Fitting a nanobody to ribose 5-phosphate isomerase B

This site on bacterial ribose 5-phosphate isomerase B posed a problem of mixed chemistry. Leucine, isoleucine, valine and methionine side chains lay among charged residues, spread over helix, strand and loop. A binder had to cover the nonpolar groups while leaving their polar neighbors either a partner or access to water. All structures and binding outcomes here were computed, with no affinity measurements behind them.

Target sequence: MIISIGSDHAGFKHKEEIKEILNKMGHKVLDMGTDNNDSCDYSVFAIKVAENVAMRLSDRGVLVCNTGIGMSIAANKVKGCYAALVRNNKDAFVSRHHNNSNIICFGAERNNPDEIKQMLEIWLNEEFDKGRHERRINLIKSYENNHFIGGSDE

Starting nanobody sequence: QVQLVESGGRLVQTGGSLRLSCAASGDTFGIWVMGWFRQAPGKEREFVAAINWDNGDTYYADSVAGRFTISRDNAKNTVALQMNSLKPEDTAIYYCAAGSISRRLKFRAYWGQGTQVTVSS

Predicted starting complex, target first:
Amino acid sequence: MIISIGSDHAGFKHKEEIKEILNKMGHKVLDMGTDNNDSCDYSVFAIKVAENVAMRLSDRGVLVCNTGIGMSIAANKVKGCYAALVRNNKDAFVSRHHNNSNIICFGAERNNPDEIKQMLEIWLNEEFDKGRHERRINLIKSYENNHFIGGSDE
Amino acid sequence: QVQLVESGGRLVQTGGSLRLSCAASGDTFGIWVMGWFRQAPGKEREFVAAINWDNGDTYYADSVAGRFTISRDNAKNTVALQMNSLKPEDTAIYYCAAGSISRRLKFRAYWGQGTQVTVSS
Repeated sequence: MIISIGSDHAGFKHKEEIKEILNKMGHKVLDMGTDNNDSCDYSVFAIKVAENVAMRLSDRGVLVCNTGIGMSIAANKVKGCYAALVRNNKDAFVSRHHNNSNIICFGAERNNPDEIKQMLEIWLNEEFDKGRHERRINLIKSYENNHFIGGSDE
Repeated sequence: QVQLVESGGRLVQTGGSLRLSCAASGDTFGIWVMGWFRQAPGKEREFVAAINWDNGDTYYADSVAGRFTISRDNAKNTVALQMNSLKPEDTAIYYCAAGSISRRLKFRAYWGQGTQVTVSS
């Protein structure tokens, strides 16, 4: 798969290790930054990754910040993105099977790269169950289509 | 605001080659990614190739890997798609796309109008 990845400064070291993990799994990684440990705004990278997924430039997205919470919030503002904050293998499994997540968020303070590798192996190989879960996701899609008001900067 | 203009689409024979070009103009300083999509009649638009504007890394759909090459000229904000060993299945309208952020941190996806590529058997 083609996977966009992003982090802020707190997630930078994890992001670089996750890129190697994903490459070893045979995935292609599009790195949106950050590219160093200097303090930066997590929302910039979250939205770049989410827009890549929404545009279908990438099949999936991976985001890392200190707790993962900010990444999840920012990514979910992009129409068509379903970002899941995960802490363990069960979260990774459920977010695919029930929520059809296309973006996964990690906290650098919460999980080490070995734990993240396990969660990514699950998340990248598990499929959406559909059924009643599809109906619930379609309600979210309906809300997005009827109530999403993009800004104008002209 | 970013404007994308494709050129180079035409009729070619199976096995032939074709080069598409896309020029970005306007407020282009915040481009982070550019790429190509295609849409055949009756099908959904599909990803073809992309280039990361910051580091130059390139990415391809499996259906075109090894046959197509994306390249860039940052000085002119132009991307090209070199298409070799063309097949009838490559027949589609090809769209240029870009992700850009303005100085006011406004994120936008931009699309060109498309250029027709037809591969005859």

Residues were numbered sequentially along each chain, without an antibody numbering scheme. Each variant was built from the current lead, the best design up to that point, and compared with it.

The first variant carried F107→I in the binder's CDR3, where the phenylalanine had rested against V44 and I47 on a target helix. The mutation was predicted to be beneficial, and the variant became the current lead. Isoleucine kept the same partners, and elsewhere binder A50 came into contact with target L57. A compact, branched side chain may have fitted this aliphatic patch better than a flat ring.

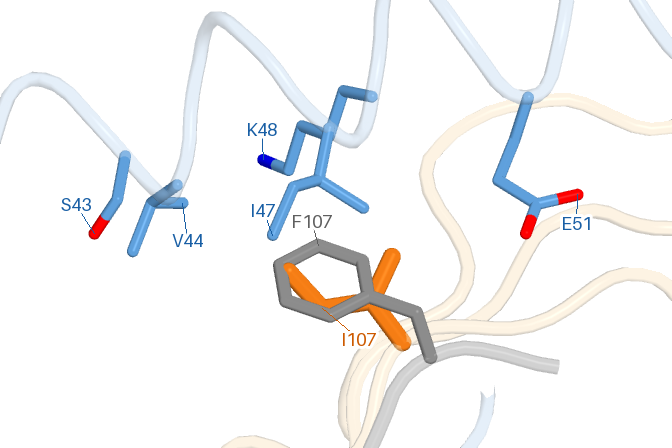
F107→I is shown with the old side chain in gray, the new one in orange, and target S43, V44, I47, K48 and E51 in blue. Throughout, dashed lines are the polar contacts of just the one model drawn; the text counts only contacts that most of the models share.

A98→M lengthened a CDR3 residue that had only grazed target M55. It was computed to be strongly favorable and joined I107 in the current lead. The methionine itself still made only marginal contact with M55, but binder I101 now lay against target K48. The gain may therefore have been indirect, with the larger side chain supporting a useful conformation of the loop.

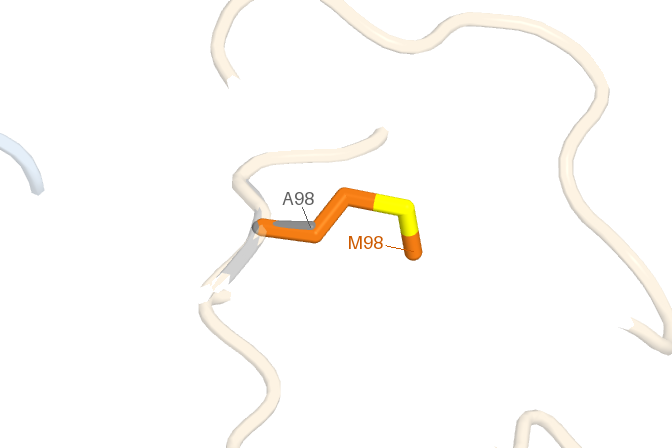
A98→M is shown with no target residue close enough to be drawn.

R108→F put an aromatic ring in place of a CDR3 arginine. In the starting design that arginine had formed a salt bridge with target D153, though in the current lead it merely brushed D153 and E154. The change was predicted to be strongly deleterious. The variant could not be placed reliably on the target, so its contacts offered no explanation. Losing a positive charge near acidic residues was one possible cause.

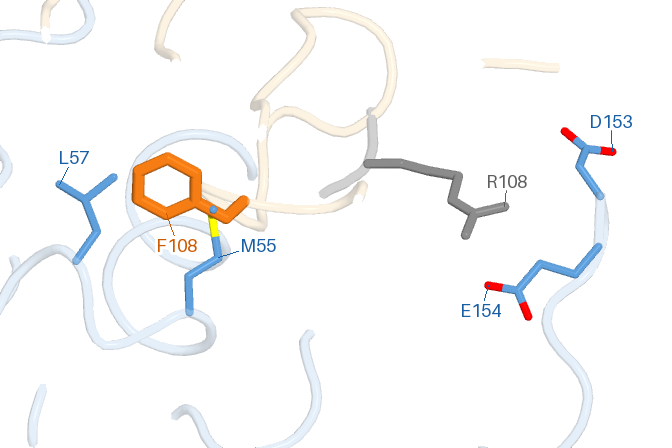
R108→F is overlaid on the earlier design's pose, beside target M55, L57, D153 and E154.

R108→H exchanged the same arginine, at the fringe of target D153 and E154, for a smaller polar ring. This was computed to be highly unfavorable. Histidine found no lasting partner, and binder Y59 lost its contacts with target I2 and K28. Being shorter and mostly uncharged at neutral pH, histidine probably could not reproduce arginine's attraction to the acidic end of the target chain.

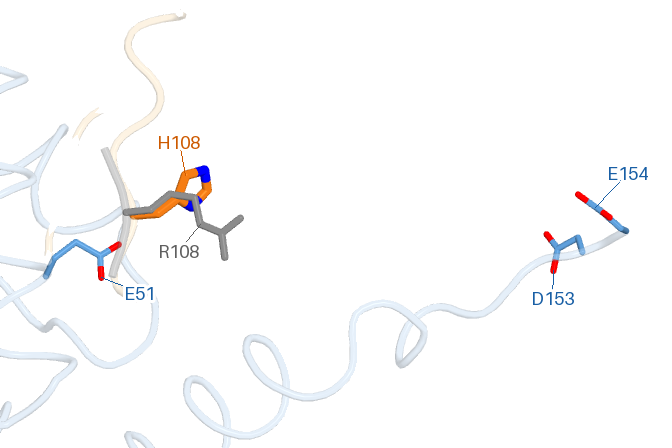
R108→H is shown near target E51, D153 and E154.

In CDR2, Y59→W enlarged a tyrosine that lay across target strand residues I2, K28, V29 and L30 and hydrogen-bonded to the V29 backbone. The prediction was strongly deleterious. Tryptophan retained I2, K28 and L30 but left V29, bonding instead to the backbone of target L57. Nearby, binder F47 lost target I2, binder A50 lost target L57, and binder N52 lost target L30. The larger ring seemed to have gained its own fit at the expense of its neighbors.

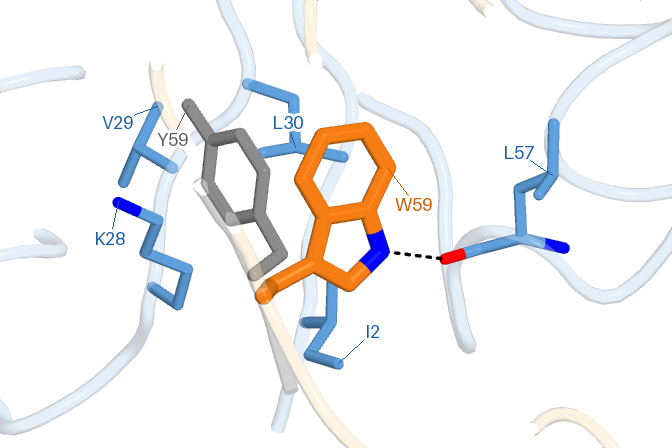
Y59→W is shown against target I2, K28, V29, L30 and L57.

Y59→L replaced that tyrosine, which spanned target I2 and K28 through L30, with an aliphatic side chain. It was computed to be unfavorable. Leucine reached only I2 and K28, and the hydrogen bond to V29 disappeared. Target K28 gained a backbone hydrogen bond from binder Y60 and a salt bridge with binder D62, but these apparently did not make up for the reduced coverage of the strand.

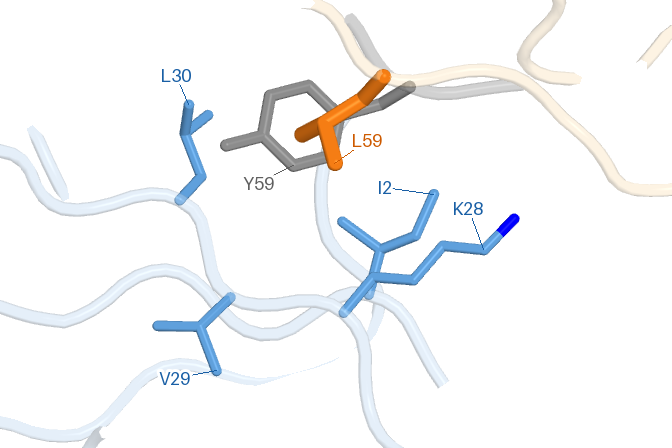
Y59→L is shown with target I2, K28, V29 and L30.

With Y59→S, the position kept a hydroxyl group but gave up the ring that had covered the target strands. The mutation was predicted to be severely deleterious, and no dependable binding orientation emerged. Serine was probably too short either to cover the surface or to put its hydroxyl where tyrosine's had been.

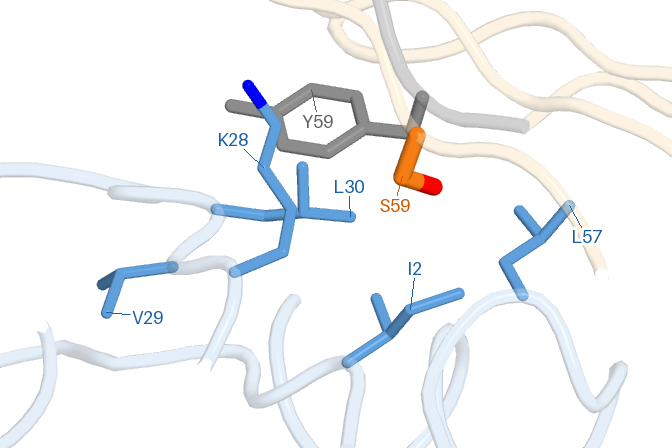
Y59→S is shown beside target I2, K28, V29, L30 and L57.

N52→Y altered the binder's CDR2 asparagine, which touched target L30 and hydrogen-bonded to the backbone of target D31. The computed effect was strongly unfavorable, and the arrangement of the complex became uncertain. A hydrogen bond to the backbone requires a close, well-aligned approach, and a bulky tyrosine plausibly removed that bond while crowding the surroundings.

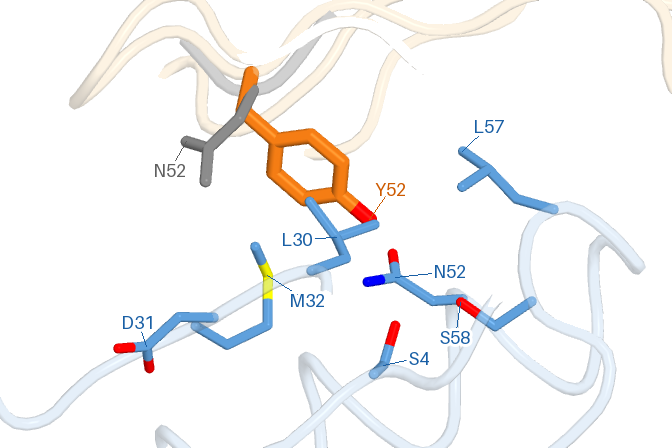
Binder N52→Y is overlaid on the earlier design's pose, with target residues including L30, D31, M32 and L57.

I107→F restored the original phenylalanine where isoleucine met target V44 and I47, this time with binder M98 present. The reversion was predicted to be deleterious. The ring touched both residues and also reached target K48, so a wider reach did not mean a better design. The preference for isoleucine, presumably a matter of shape, held with either residue at binder position 98.

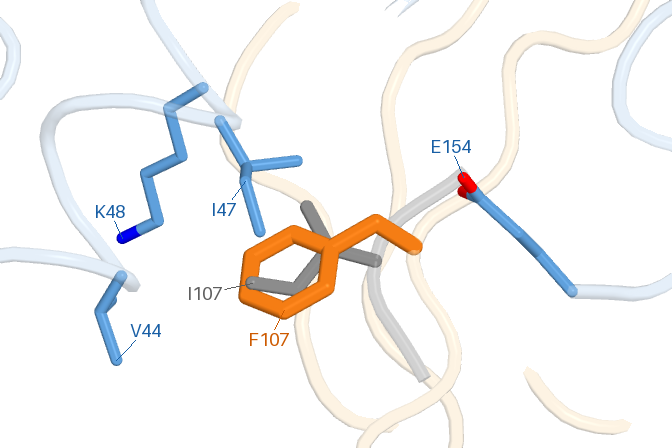
I107→F is shown with target V44, I47, K48 and E154.

K106→F changed a CDR3 lysine that had touched target D153 in the starting design but had no persistent partner in the current lead. It was computed to be highly unfavorable. No trustworthy model of the complex resulted, and the contacts left the loss unexplained. The lysine may have contributed through its charge, or a new hydrophobic ring may have altered the loop's conformation.

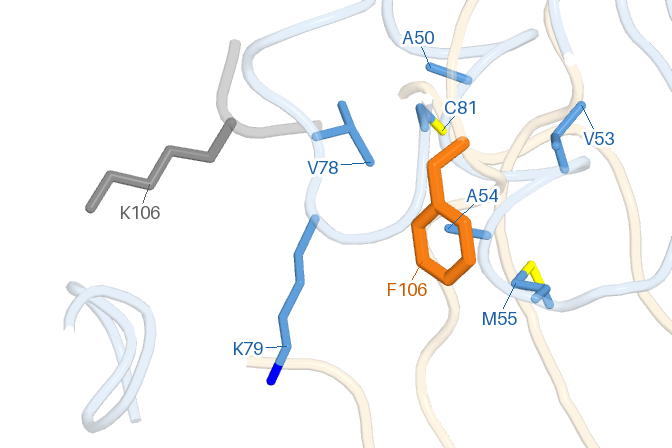
K106→F is overlaid on the earlier design's pose, near target residues including V53, A54, M55 and K79.

I107→L swapped the isoleucine on target V44 and I47 for its isomer. A deleterious effect was predicted. Like phenylalanine in the same background, leucine kept both partners and added target K48. Since leucine and isoleucine have nearly the same size and hydrophobicity, the result suggested that branching close to the backbone was what suited this position.

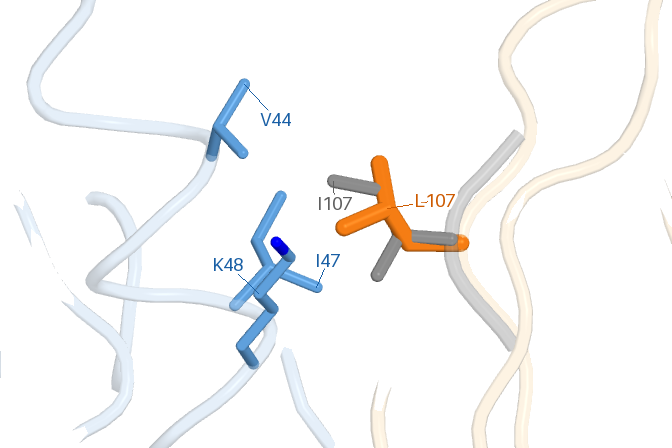
I107→L is shown against target V44, I47 and K48.

In CDR1, V33→W placed a large indole where valine had sat against target L57. The mutation was predicted to be strongly deleterious, and the nanobody had no well-defined placement. Binder F37, F47 and A50 also surrounded L57 in the current lead, so there was probably little room for extra bulk.

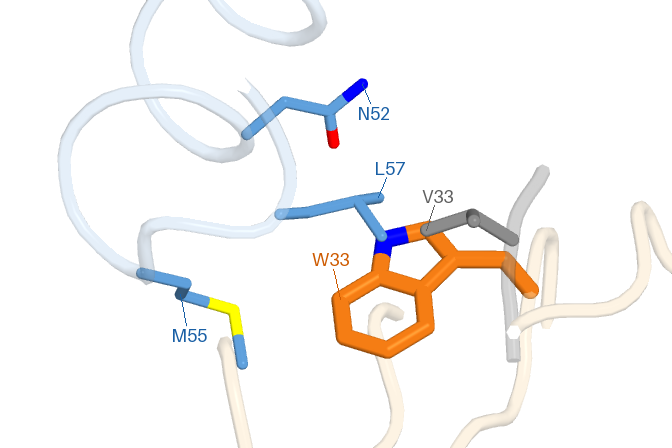
V33→W is shown with target N52, M55 and L57.

R108→N substituted a neutral amide for the arginine that skimmed target D153 and E154. The outcome was computed to be very unfavorable, and asparagine made no consistent contact with the target. Phenylalanine, histidine and asparagine all lacked arginine's reach and dependable positive charge. Their shared penalty suggested that electrostatic attraction mattered here even without a stable salt bridge.

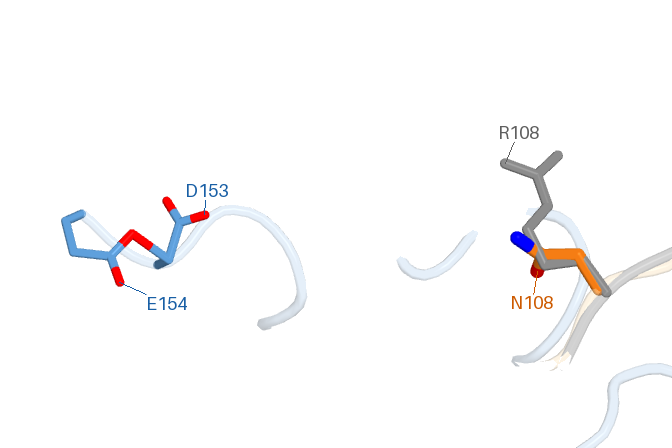
R108→N is shown near target D153 and E154.

Y59→F removed only the hydroxyl from the tyrosine that covered the target strands and bonded to the V29 backbone. This was predicted to be neutral, and the current lead kept its tyrosine. Phenylalanine lost the hydrogen bond but preserved the contacts with target I2, K28, V29 and L30. Taken with the tryptophan, leucine and serine variants, this implied that the size and shape of the ring mattered more than the hydrogen bond.

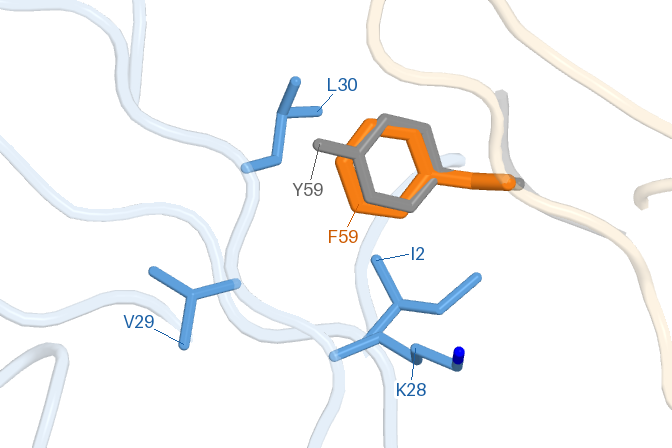
Y59→F is shown against target I2, K28, V29 and L30.

W32→F shrank a CDR1 tryptophan that nestled among target M32, K48 and E51 and hydrogen-bonded to target N52. The change was computed to be strongly unfavorable, leaving no convincing bound arrangement. Phenylalanine lacks both the breadth of the indole and its NH donor. Either loss could have been responsible, and this variant did not separate them.

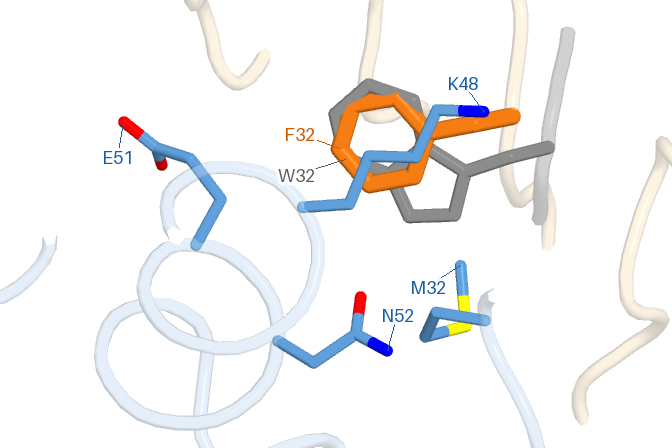
W32→F is shown among target M32, K48, E51 and N52.

A50→S added a hydroxyl to the binder's CDR2 alanine, which touched target L57. It was predicted to be severely deleterious, and the binding geometry could not be established. A likely reason was that the hydroxyl would have had to shed its water in a nonpolar cluster without gaining a hydrogen bond in return.

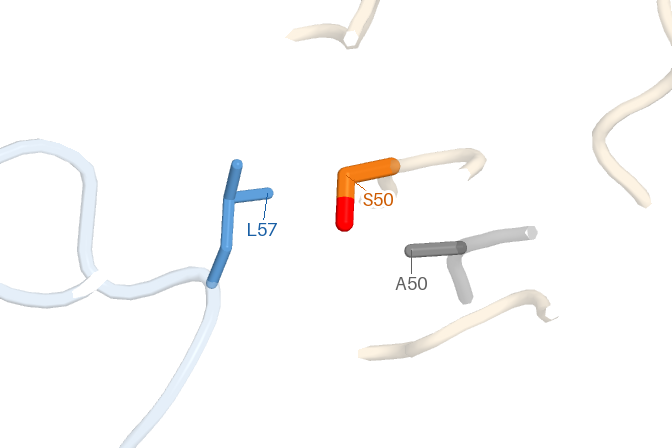
Binder A50→S is shown beside target L57.

The best design overall carried A98→M/F107→I. Together these mutations were computed to be strongly favorable relative to the start, and the interface was modelled with confidence.

Final nanobody sequence: QVQLVESGGRLVQTGGSLRLSCAASGDTFGIWVMGWFRQAPGKEREFVAAINWDNGDTYYADSVAGRFTISRDNAKNTVALQMNSLKPEDTAIYYCAMGSISRRLKIRAYWGQGTQVTVSS

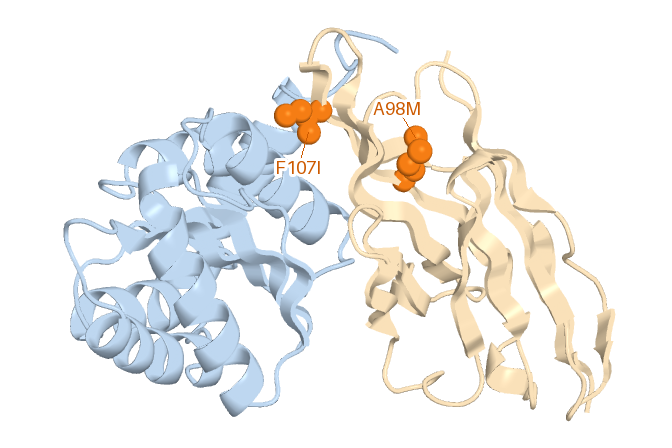
The whole final complex is shown with the target in pale blue, the binder in pale orange, and the side chains from A98→M/F107→I as orange spheres.

The predictions favored a binder with closely sized side chains over each nonpolar patch. On the target helix, that meant isoleucine at binder position 107 against V44 and I47, binder I101 against K48, and tryptophan at binder position 32 for broad contact and a hydrogen bond to target N52. Target L57 was enclosed by binder V33, F37, F47 and A50, with small nonpolar residues preferred at 33 and 50. Binder F37, A109 and W111 covered target M55, and binder E44 paired with target R56, although those positions were not varied. Along the target strands, the predictions favored tyrosine or phenylalanine at binder position 59 and a compact, hydrogen-bonding asparagine at 52.

They also favored CDR3 residues that made little direct contact: methionine at 98 and the positively charged K106 and R108. The changes they argued against were replacing those charged residues, adding bulk at binder positions 33, 52 or 59, removing the ring at 59, shrinking it at 32, using leucine or phenylalanine at 107, and putting a hydroxyl at 50 against target L57.